# Nanobody mutations at the surface of a Cytophagales response regulator receiver domain

The target is a response regulator receiver domain-containing protein from Cytophagales.

Target sequence: MKKKVLYVEDDAINALVMKKLLGTHYDVSHTPDGETCLALLATEPFDMILMDINLGHGQMNGVEILHAIKNNPTTAGITVIAVTSYALPEDEQRFLQEGFSDYLAKPVDRKLLLDTLHQYLG

Starting nanobody, numbered sequentially along the chain: DVQLQESGGGSVQAGGSLTLSCTASGLINNNGLLGWYRQAPGKERELIATINKDGREYYKDSVQGRFIITRDNTGDNTKSTVTLQMNRLKPEDTAVYYCNTFSYKTFEQTWGQGTRVTVSS

A model of the two together, with the target as the first chain:
């Protein structure tokens, strides 16, 4: 049974690319915003979340969504990996301090993406 | 108190269309995720479509391209109407369909009473 990955991403083309890239190895679902992400987590189990930090003006950002996940005991244990264009070394440290399990810089390298997911999911 | 009233369920032949409607009242500032879930006989309730206050839509893969969710926040700040246009219906779409609001701050949900959709082959 494939591991379940939830990708939170506001750009539909990026979401399609990620689903195609990962779909041979993982069961990938996509949501376009934080509210829908949290609603889906309330009714379906996931092994990992790939979380875009910037989800557009006026929306929950990925850090806010992470905090909501961590503040709910039923979801707090899910591995959440940041996917972001904030690529400086201090950004990585900041995201790990917030509680992300790991971090991937955009544009995401295919090999690094697959290796990282394998590290966490097997 | 948020109250949800669904309508539009019924029976249809495979390949047909139905439109479900839900009036959500008692909303605070029209904030919140509105959505549709369904529960087929012997199955768990599943989220099939949502629309947030800014109009961003989510669809479960099994309904993507066939179902269209829309949201109308006109009127006062306490009411919204959410609609699910269901096209090219299949027997496996047979279920009770529930309108839902979701609070991401408390993980609390409010449910309508459900409306039955039956798709015969």
């Amino acid at each position: 049974m494939k591991k379940k990955v939830l990708y939170v991403e506001d750009d539909a083309i990026n979401a399609l690319v990620m689903k195609k890239l990962l779909g041979t190895h993982y069961d990938v679902s996509h949501t376009p915003d934080g509210e829908t992400c949290l609603a889906l987590l309330a009714t379906e189990p996931f092994d990992m979340i790939l979380m875009d930090i910037n989800l557009g003006h006026g929306q929950m950002n990925g850090v806010e969504i992470l905090h909501a996940i961590k503040n709910n005991p039923t979801t707090a244990g899910i591995t959440v990996i940041a996917v972001t264009s904030y690529a400086l070394p201090e950004d990585e440290q900041r995201f790990l301090q917030e509680g992300f399990s790991d971090y991937l810089a955009k544009p995401v390298d295919r090999k690094l993406l697959l290796d990282t997911l394998h590290q966490y999911l097997g | 108190d948020v109250q949800l009233q669904e309508s539009g369920g019924g029976s249809v032949q495979a390949g047909g269309s139905l439109t479900l409607s839900c009036t959500a009242s008692g909303l605070i500032n029209n904030n919140g995720l509105l959505g549709w879930y369904r529960q087929a006989p012997g199955k768990e309730r599943e989220l099939i479509a949502t629309i947030n206050k800014d109009g961003r839509e989510y669809y479960k893969d099994s309904v993507q391209g066939r179902f269209i969710i829309t949201r109308d926040n006109t009127g006062d700040n306490t009411k919204s109407t959410v609609t699910l246009q269901m096209n090219r219906l299949k027997p496996e779409d047979t279920a009770v369909y529930y309108c839902n609001t979701f609070s991401y701050k408390t993980f609390e949900q409010t449910w309508g009473q459900g409306t039955r959709v039956t798709v015969s082959s």

All structures and binding effects described here are inferred by computation, and none has been observed experimentally.

## CDR3 and CDR2 around target Glu35 and Gln59

The first candidate carries Y104E in CDR3, where the binder's Tyr104 rests against Glu35, Leu38 and Met60 of the target. Predicted binding is sharply reduced, and the starting design remains the incumbent, the best design so far. No reliable placement emerges for the mutant, so its contacts are unknown. A carboxylate here would probably be repelled by Glu35 and poorly accommodated by the nonpolar leucine and methionine.

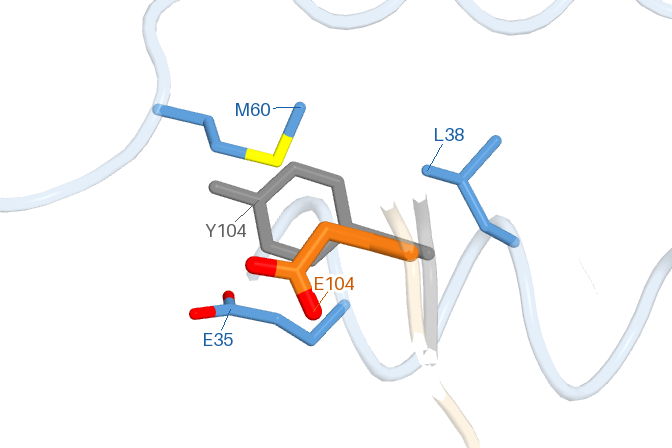
Y104E beside target Glu35, Leu38 and Met60, with the old side chain in gray, the new one in orange and target residues in blue. In every panel, a dashed line is a polar contact in that particular model; some don't hold up in repeat predictions, and the text doesn't count them.

E57G removes a CDR2 side chain that only grazes the target's Pro32. This candidate comes out behind in the prediction and is set aside. Gly57 stays just as peripheral, but the binder's Asn52 and Asp54 lose their hydrogen bonds to target Gln59. The effect seems indirect, perhaps because glycine loosens the backbone between the contacting residues Arg56 and Tyr58.

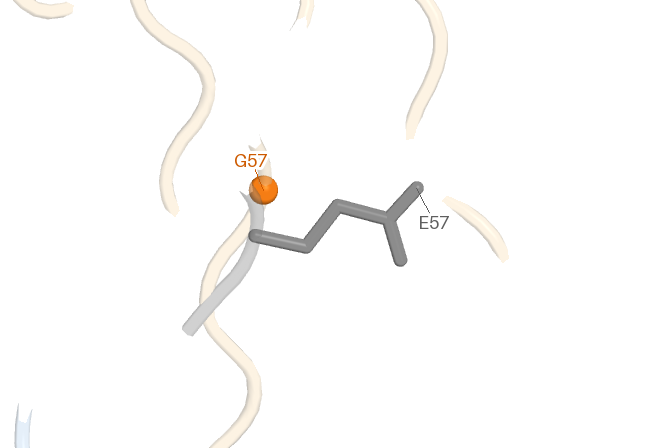
The E57G site, with no target residue near enough to be drawn.

The adjacent binder residue, Arg56, donates hydrogen bonds to the backbone of target Pro32 and Leu55 and lies along Gln59. Mutation R56G is predicted to weaken binding, so arginine stays. Glycine hardly reaches Pro32, and the binder's Asn52 switches its hydrogen bond from Gln59 to Asp33. Further off, binder Tyr58 picks up target Leu40 while binder Phe107 leaves Leu38. These rearrangements apparently cannot replace a long side chain anchored to the target's main chain.

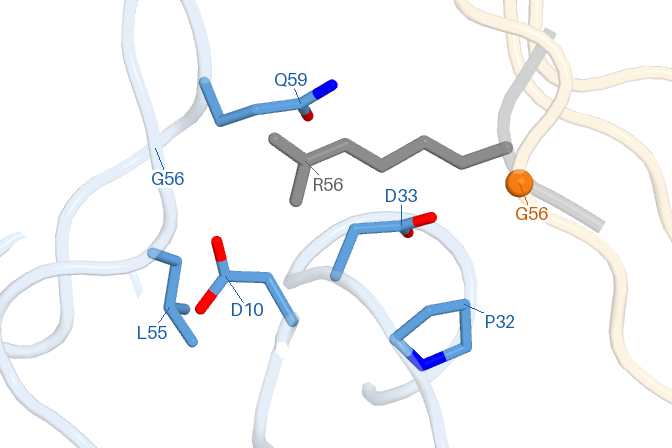
R56G with target Asp10, Pro32, Asp33, Leu55, Gly56 and Gln59.

Y104H puts a smaller aromatic ring in place of the tyrosine that meets the target's Glu35, Leu38 and Met60. Predicted binding is essentially unchanged, and the incumbent stands. Histidine keeps Glu35 and Met60 but gives up Leu38, suggesting that the full tyrosine is dispensable. In CDR2, Arg56 gains contact with target Asp33, while Asn52 and Asp54 release Gln59. Losing those hydrogen bonds therefore need not carry a net cost, which argues against blaming them alone for the E57G result.

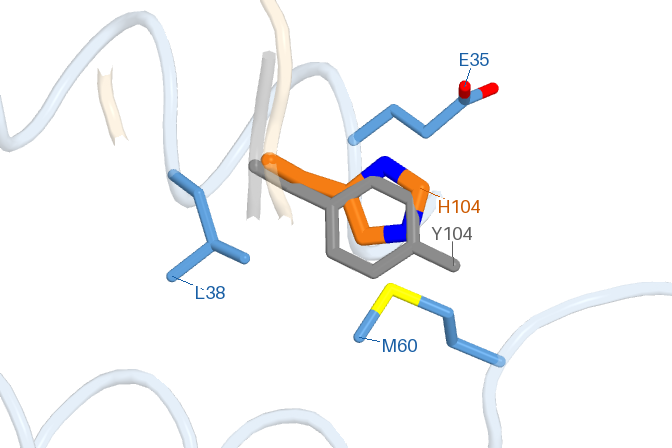
Y104H next to target Glu35, Leu38 and Met60.

With R56K, lysine replaces the arginine that bonds to the backbone of target Pro32 and Leu55 and touches Gln59. The modelled interaction gets weaker, and the mutation is dropped. Lys56 settles against Asp33 without making the backbone bonds, and the binder's Asn52 and Asp54 no longer bond to Gln59. Positive charge alone seems insufficient. Arginine's flat guanidinium group can bridge separate carbonyl oxygens, which the shorter lysine, with its single amino group, does less readily.

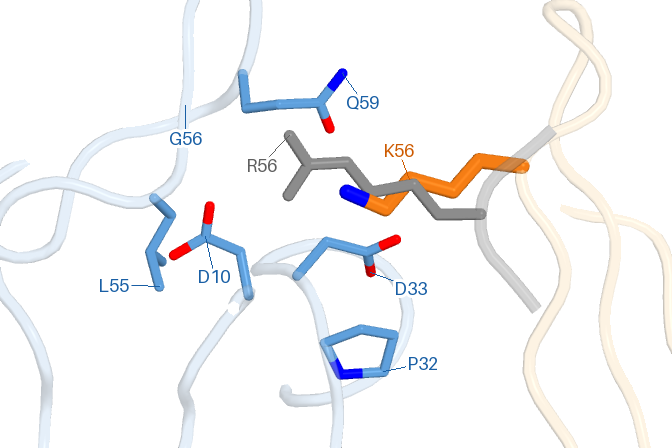
R56K among target Asp10, Pro32, Asp33, Leu55, Gly56 and Gln59.

## The CDR2 loop over target Pro32 and Thr36

The binder's Tyr58 covers Thr31, Pro32 and Thr36 of the target, and Y58I exchanges its ring for a branched aliphatic group. The candidate falls far behind in the prediction and is discarded. Its position on the target is too uncertain for contacts to be read. Aromatic rings stack well on proline, and isoleucine, although hydrophobic, probably lacks the flat face and reach that this patch requires.

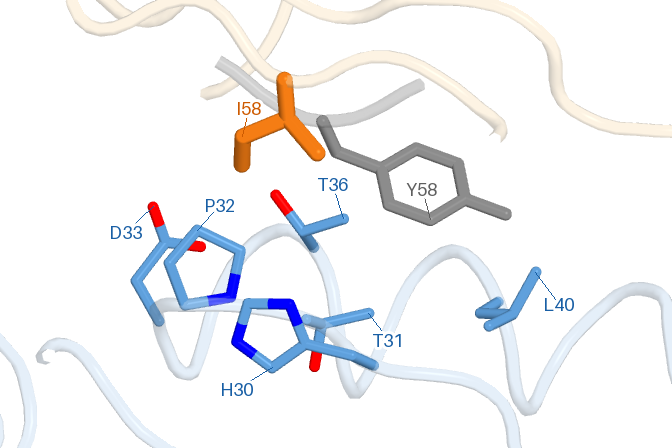
Y58I with target His30, Thr31, Pro32, Asp33, Thr36 and Leu40.

The next candidate combines N52Y and R56A. In the incumbent, Asn52 hydrogen-bonds to target Gln59, and Arg56 touches that residue while bonding to the backbone of Pro32 and Leu55. Together the mutations are predicted to weaken binding severely, and neither is kept. No dependable complex is obtained. Losing arginine is a likely contributor, given the other mutations at 56, and tyrosine may crowd the space at 52, but their shares cannot be separated.

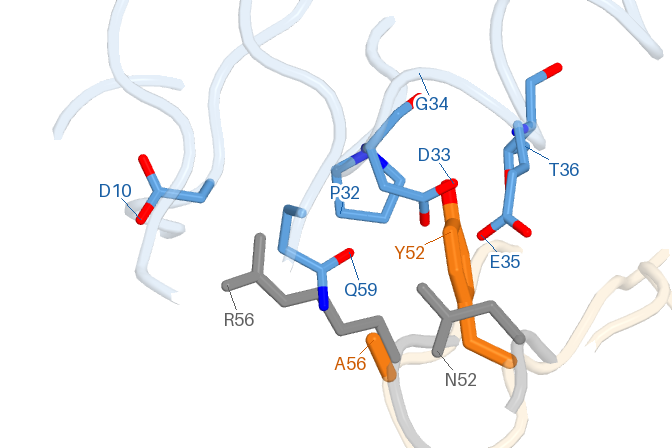
N52Y and R56A laid onto the incumbent's pose, with target Asp10, Pro32, Asp33, Gly34, Glu35, Thr36 and Gln59.

D54G removes the CDR2 aspartate that hydrogen-bonds to the target's Gln59. Predicted binding is improved, and this candidate becomes the incumbent. Gly54 makes no persistent contact itself, but the binder's Arg56 now lies against target Pro32 and Asp33. Glycine may let the turn adopt a shape that seats the arginine better. Removing a negative charge near an acidic stretch of the target could also help.

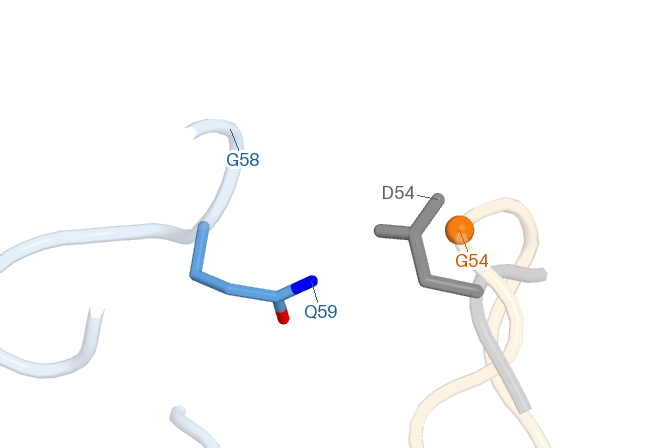
D54G near target Gly58 and Gln59.

## CDR3 along the Leu38 helix

On the Gly54 background, E57W and Y104W introduce tryptophans together. Binder Glu57 sits at the fringe of target Pro32, while Tyr104 contacts Glu35, Leu38 and Met60. The pair comes out behind in the prediction and is not retained. Trp57 remains marginal, Trp104 adds Ala68 to the tyrosine's partners, and the binder's Leu33 loses target Thr36. Extra bulk may shift the binder slightly, although either mutation could be responsible.

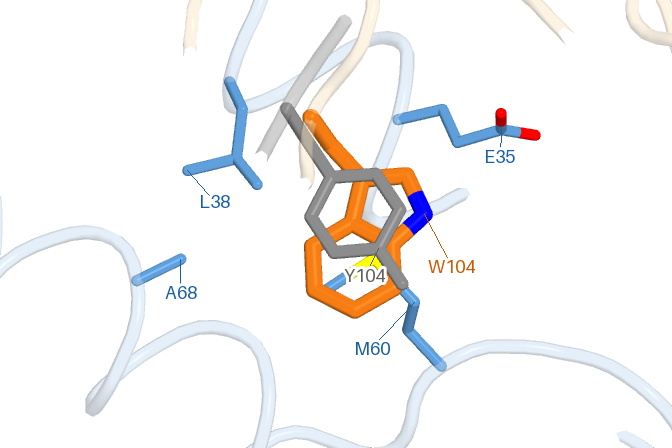
Y104W with target Glu35, Leu38, Met60 and Ala68.

Further along CDR3, Phe107 leans on the target's helical Leu38 and on Asn72 in a nearby loop. Under F107T the modelled interaction gets weaker, so phenylalanine is kept. Threonine only brushes Asn72 and no longer reaches Leu38. A short polar side chain presumably cannot shield the leucine from water as the phenyl ring does.

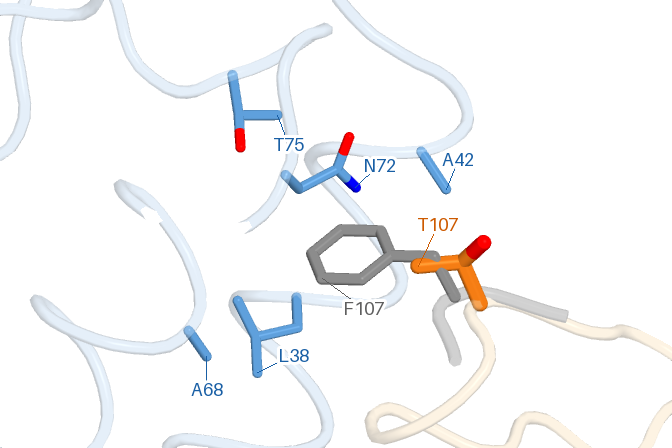
F107T facing target Leu38, Ala42, Ala68, Asn72 and Thr75.

S103D alters a CDR3 serine that has no lasting contact with the target. The mutation is predicted to strengthen binding and joins D54G in a new incumbent. Asp103 also stays clear of the target, while the binder's Phe107 gains contact with target Ala42. Aspartate might favor a loop conformation that presents this ring better, but the contacts do not establish a mechanism.

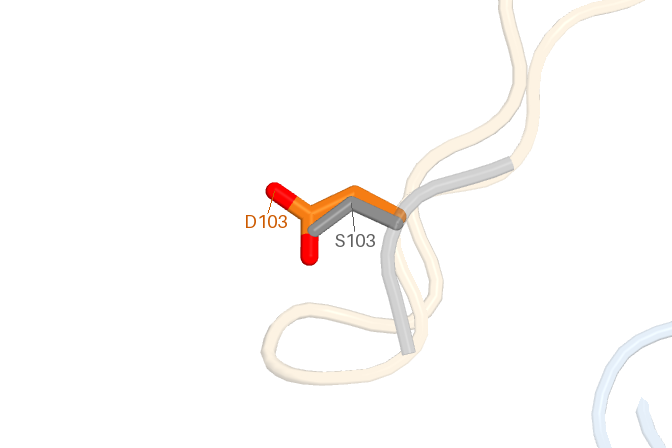
The S103D site, where no target residue lies close enough to be shown.

## The CDR2 turn and its neighbors

G54D restores the original aspartate, now alongside Asp103, in place of a glycine that just skims target Gln59. Predicted binding is reduced, and Gly54 stays. The hydrogen bond to Gln59 returns, and framework Lys60 gains a salt bridge to target Glu44. However, the binder's Arg56 loses its packing against Pro32 and Asp33, and its Phe102 loses Ala42. Glycine is thus preferred in both backgrounds, which supports the inference that seating Arg56 matters more than the added polar contacts.

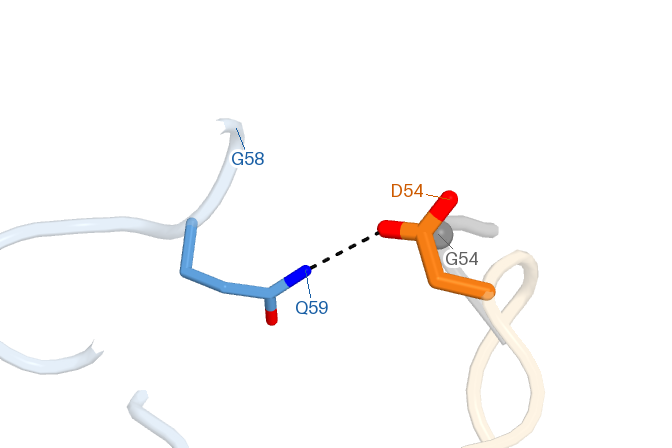
G54D beside target Gly58 and Gln59.

Y58V substitutes valine for the binder tyrosine spanning target Thr31, Pro32 and Thr36. The modelled interaction becomes much weaker, leaving the incumbent in place. Valine holds Pro32 and Thr36 but misses Thr31. Elsewhere, the binder's Leu33 loses Thr36, Asn52 loses Gln59, and Arg56 trades packing on Pro32 for a salt bridge with Asp33. New contacts from framework Tyr37 and Trp111 to target Thr43 do not compensate. As with isoleucine, a branched side chain seems unable to support the arrangement that the ring maintains.

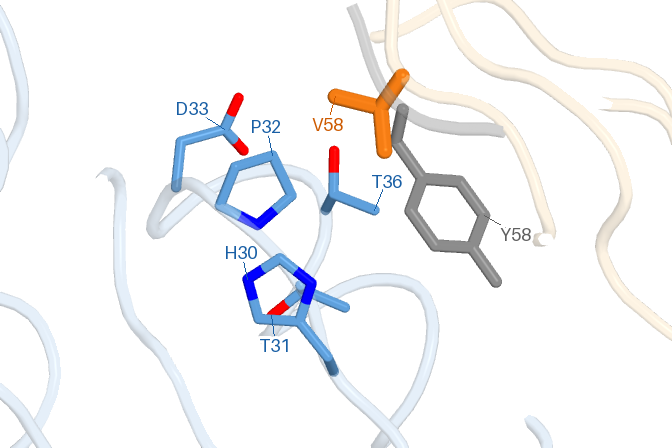
Y58V with target His30, Thr31, Pro32, Asp33 and Thr36.

## CDR1 and CDR3 around target Glu35

One candidate pairs L33Y in CDR1 with F107R in CDR3. The binder's Leu33 touches target Glu35 and Thr36, and its Phe107 touches Leu38, Ala42 and Asn72. Predicted binding is greatly reduced, and both mutations are rejected. Tyr33 keeps Glu35 but exchanges Thr36 for Ala39, Arg107 retains only Asn72, and the binder's Asn52 loses a hydrogen bond to Glu35. Uncovering the nonpolar helix face plausibly hurts, as with F107T, though the larger residue at 33 may also contribute.

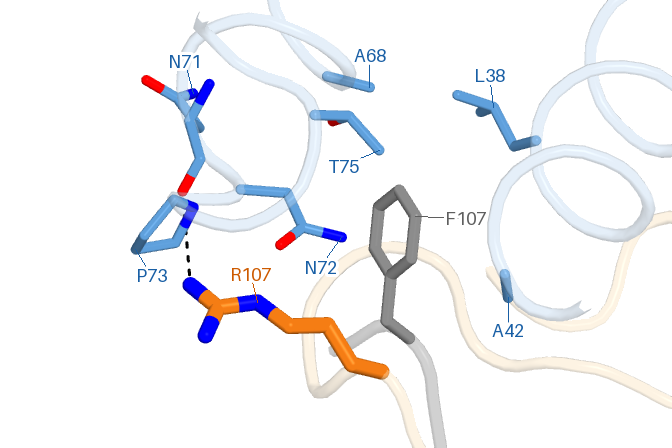
F107R with target Leu38, Ala42, Ala68, Asn71, Asn72, Pro73 and Thr75.

N30Y and Y104A likewise change CDR1 and CDR3 together. Binder Asn30 has no stable target partner, whereas Tyr104 lies against Glu35, Leu38 and Met60. This candidate comes out ahead in the prediction and takes over as the incumbent. Tyr30 forms no regular contact, Ala104 only grazes Glu35, Leu38 and Ala68, and the binder's Phe102 and Phe107 both lose Ala42. The contacts do not explain the gain, and neither mutation can be credited alone. The result does agree with Y104H in suggesting that tyrosine is not needed at 104.

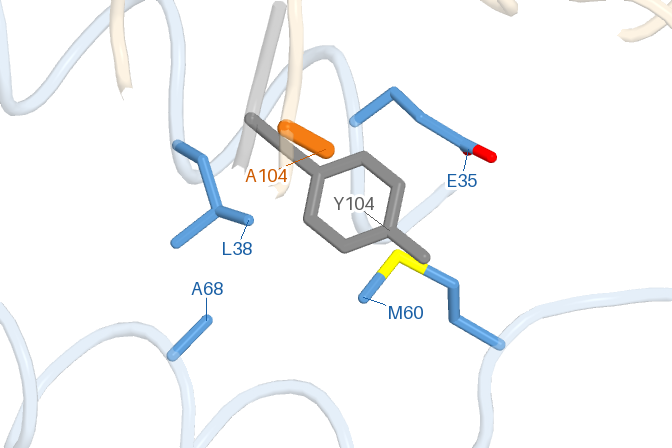
Y104A near target Glu35, Leu38, Met60 and Ala68.

## The interface as a whole

This last incumbent is the best design overall. It carries N30Y, D54G, S103D and Y104A, has a confidently modelled interface, and is predicted to bind far better than the starting nanobody.

Final sequence: DVQLQESGGGSVQAGGSLTLSCTASGLINYNGLLGWYRQAPGKERELIATINKGGREYYKDSVQGRFIITRDNTGDNTKSTVTLQMNRLKPEDTAVYYCNTFDAKTFEQTWGQGTRVTVSS

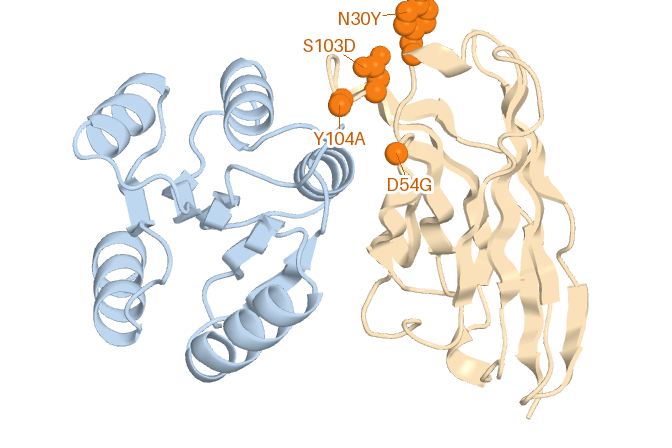
The final complex, with the target in pale blue, the binder in pale orange and the side chains that differ from the start as orange spheres.

The predictions favor a binder that keeps its main anchors. In CDR2, these are arginine at 56, bonding to the backbone of target Pro32 and Leu55, and tyrosine at 58, covering Thr31, Pro32 and Thr36. In CDR3, phenylalanine is favored at 107, over Leu38 and Asn72. Phe102, which was never varied, covers Leu38 and Ala39 alongside it.

The supporting contacts in the model were not tested individually. Binder Thr50 hydrogen-bonds to target Thr36, and Asn52 to Glu35 and Gln59. Binder Leu33 and Leu47 meet Glu35 and Leu40 respectively, and Asp61 forms a salt bridge with target Lys19.

The predicted gains all come from residues that end up with little or no direct contact: glycine at 54, aspartate at 103, and alanine at 104 together with tyrosine at 30. The predictions disfavor glutamate at 104 beside target Glu35, glycine at 57, shorter replacements for Arg56, branched aliphatic residues at 58, and a small polar residue at 107. Added bulk or an extra hydrogen bond is no sure advantage on this surface, particularly when it disturbs an anchor.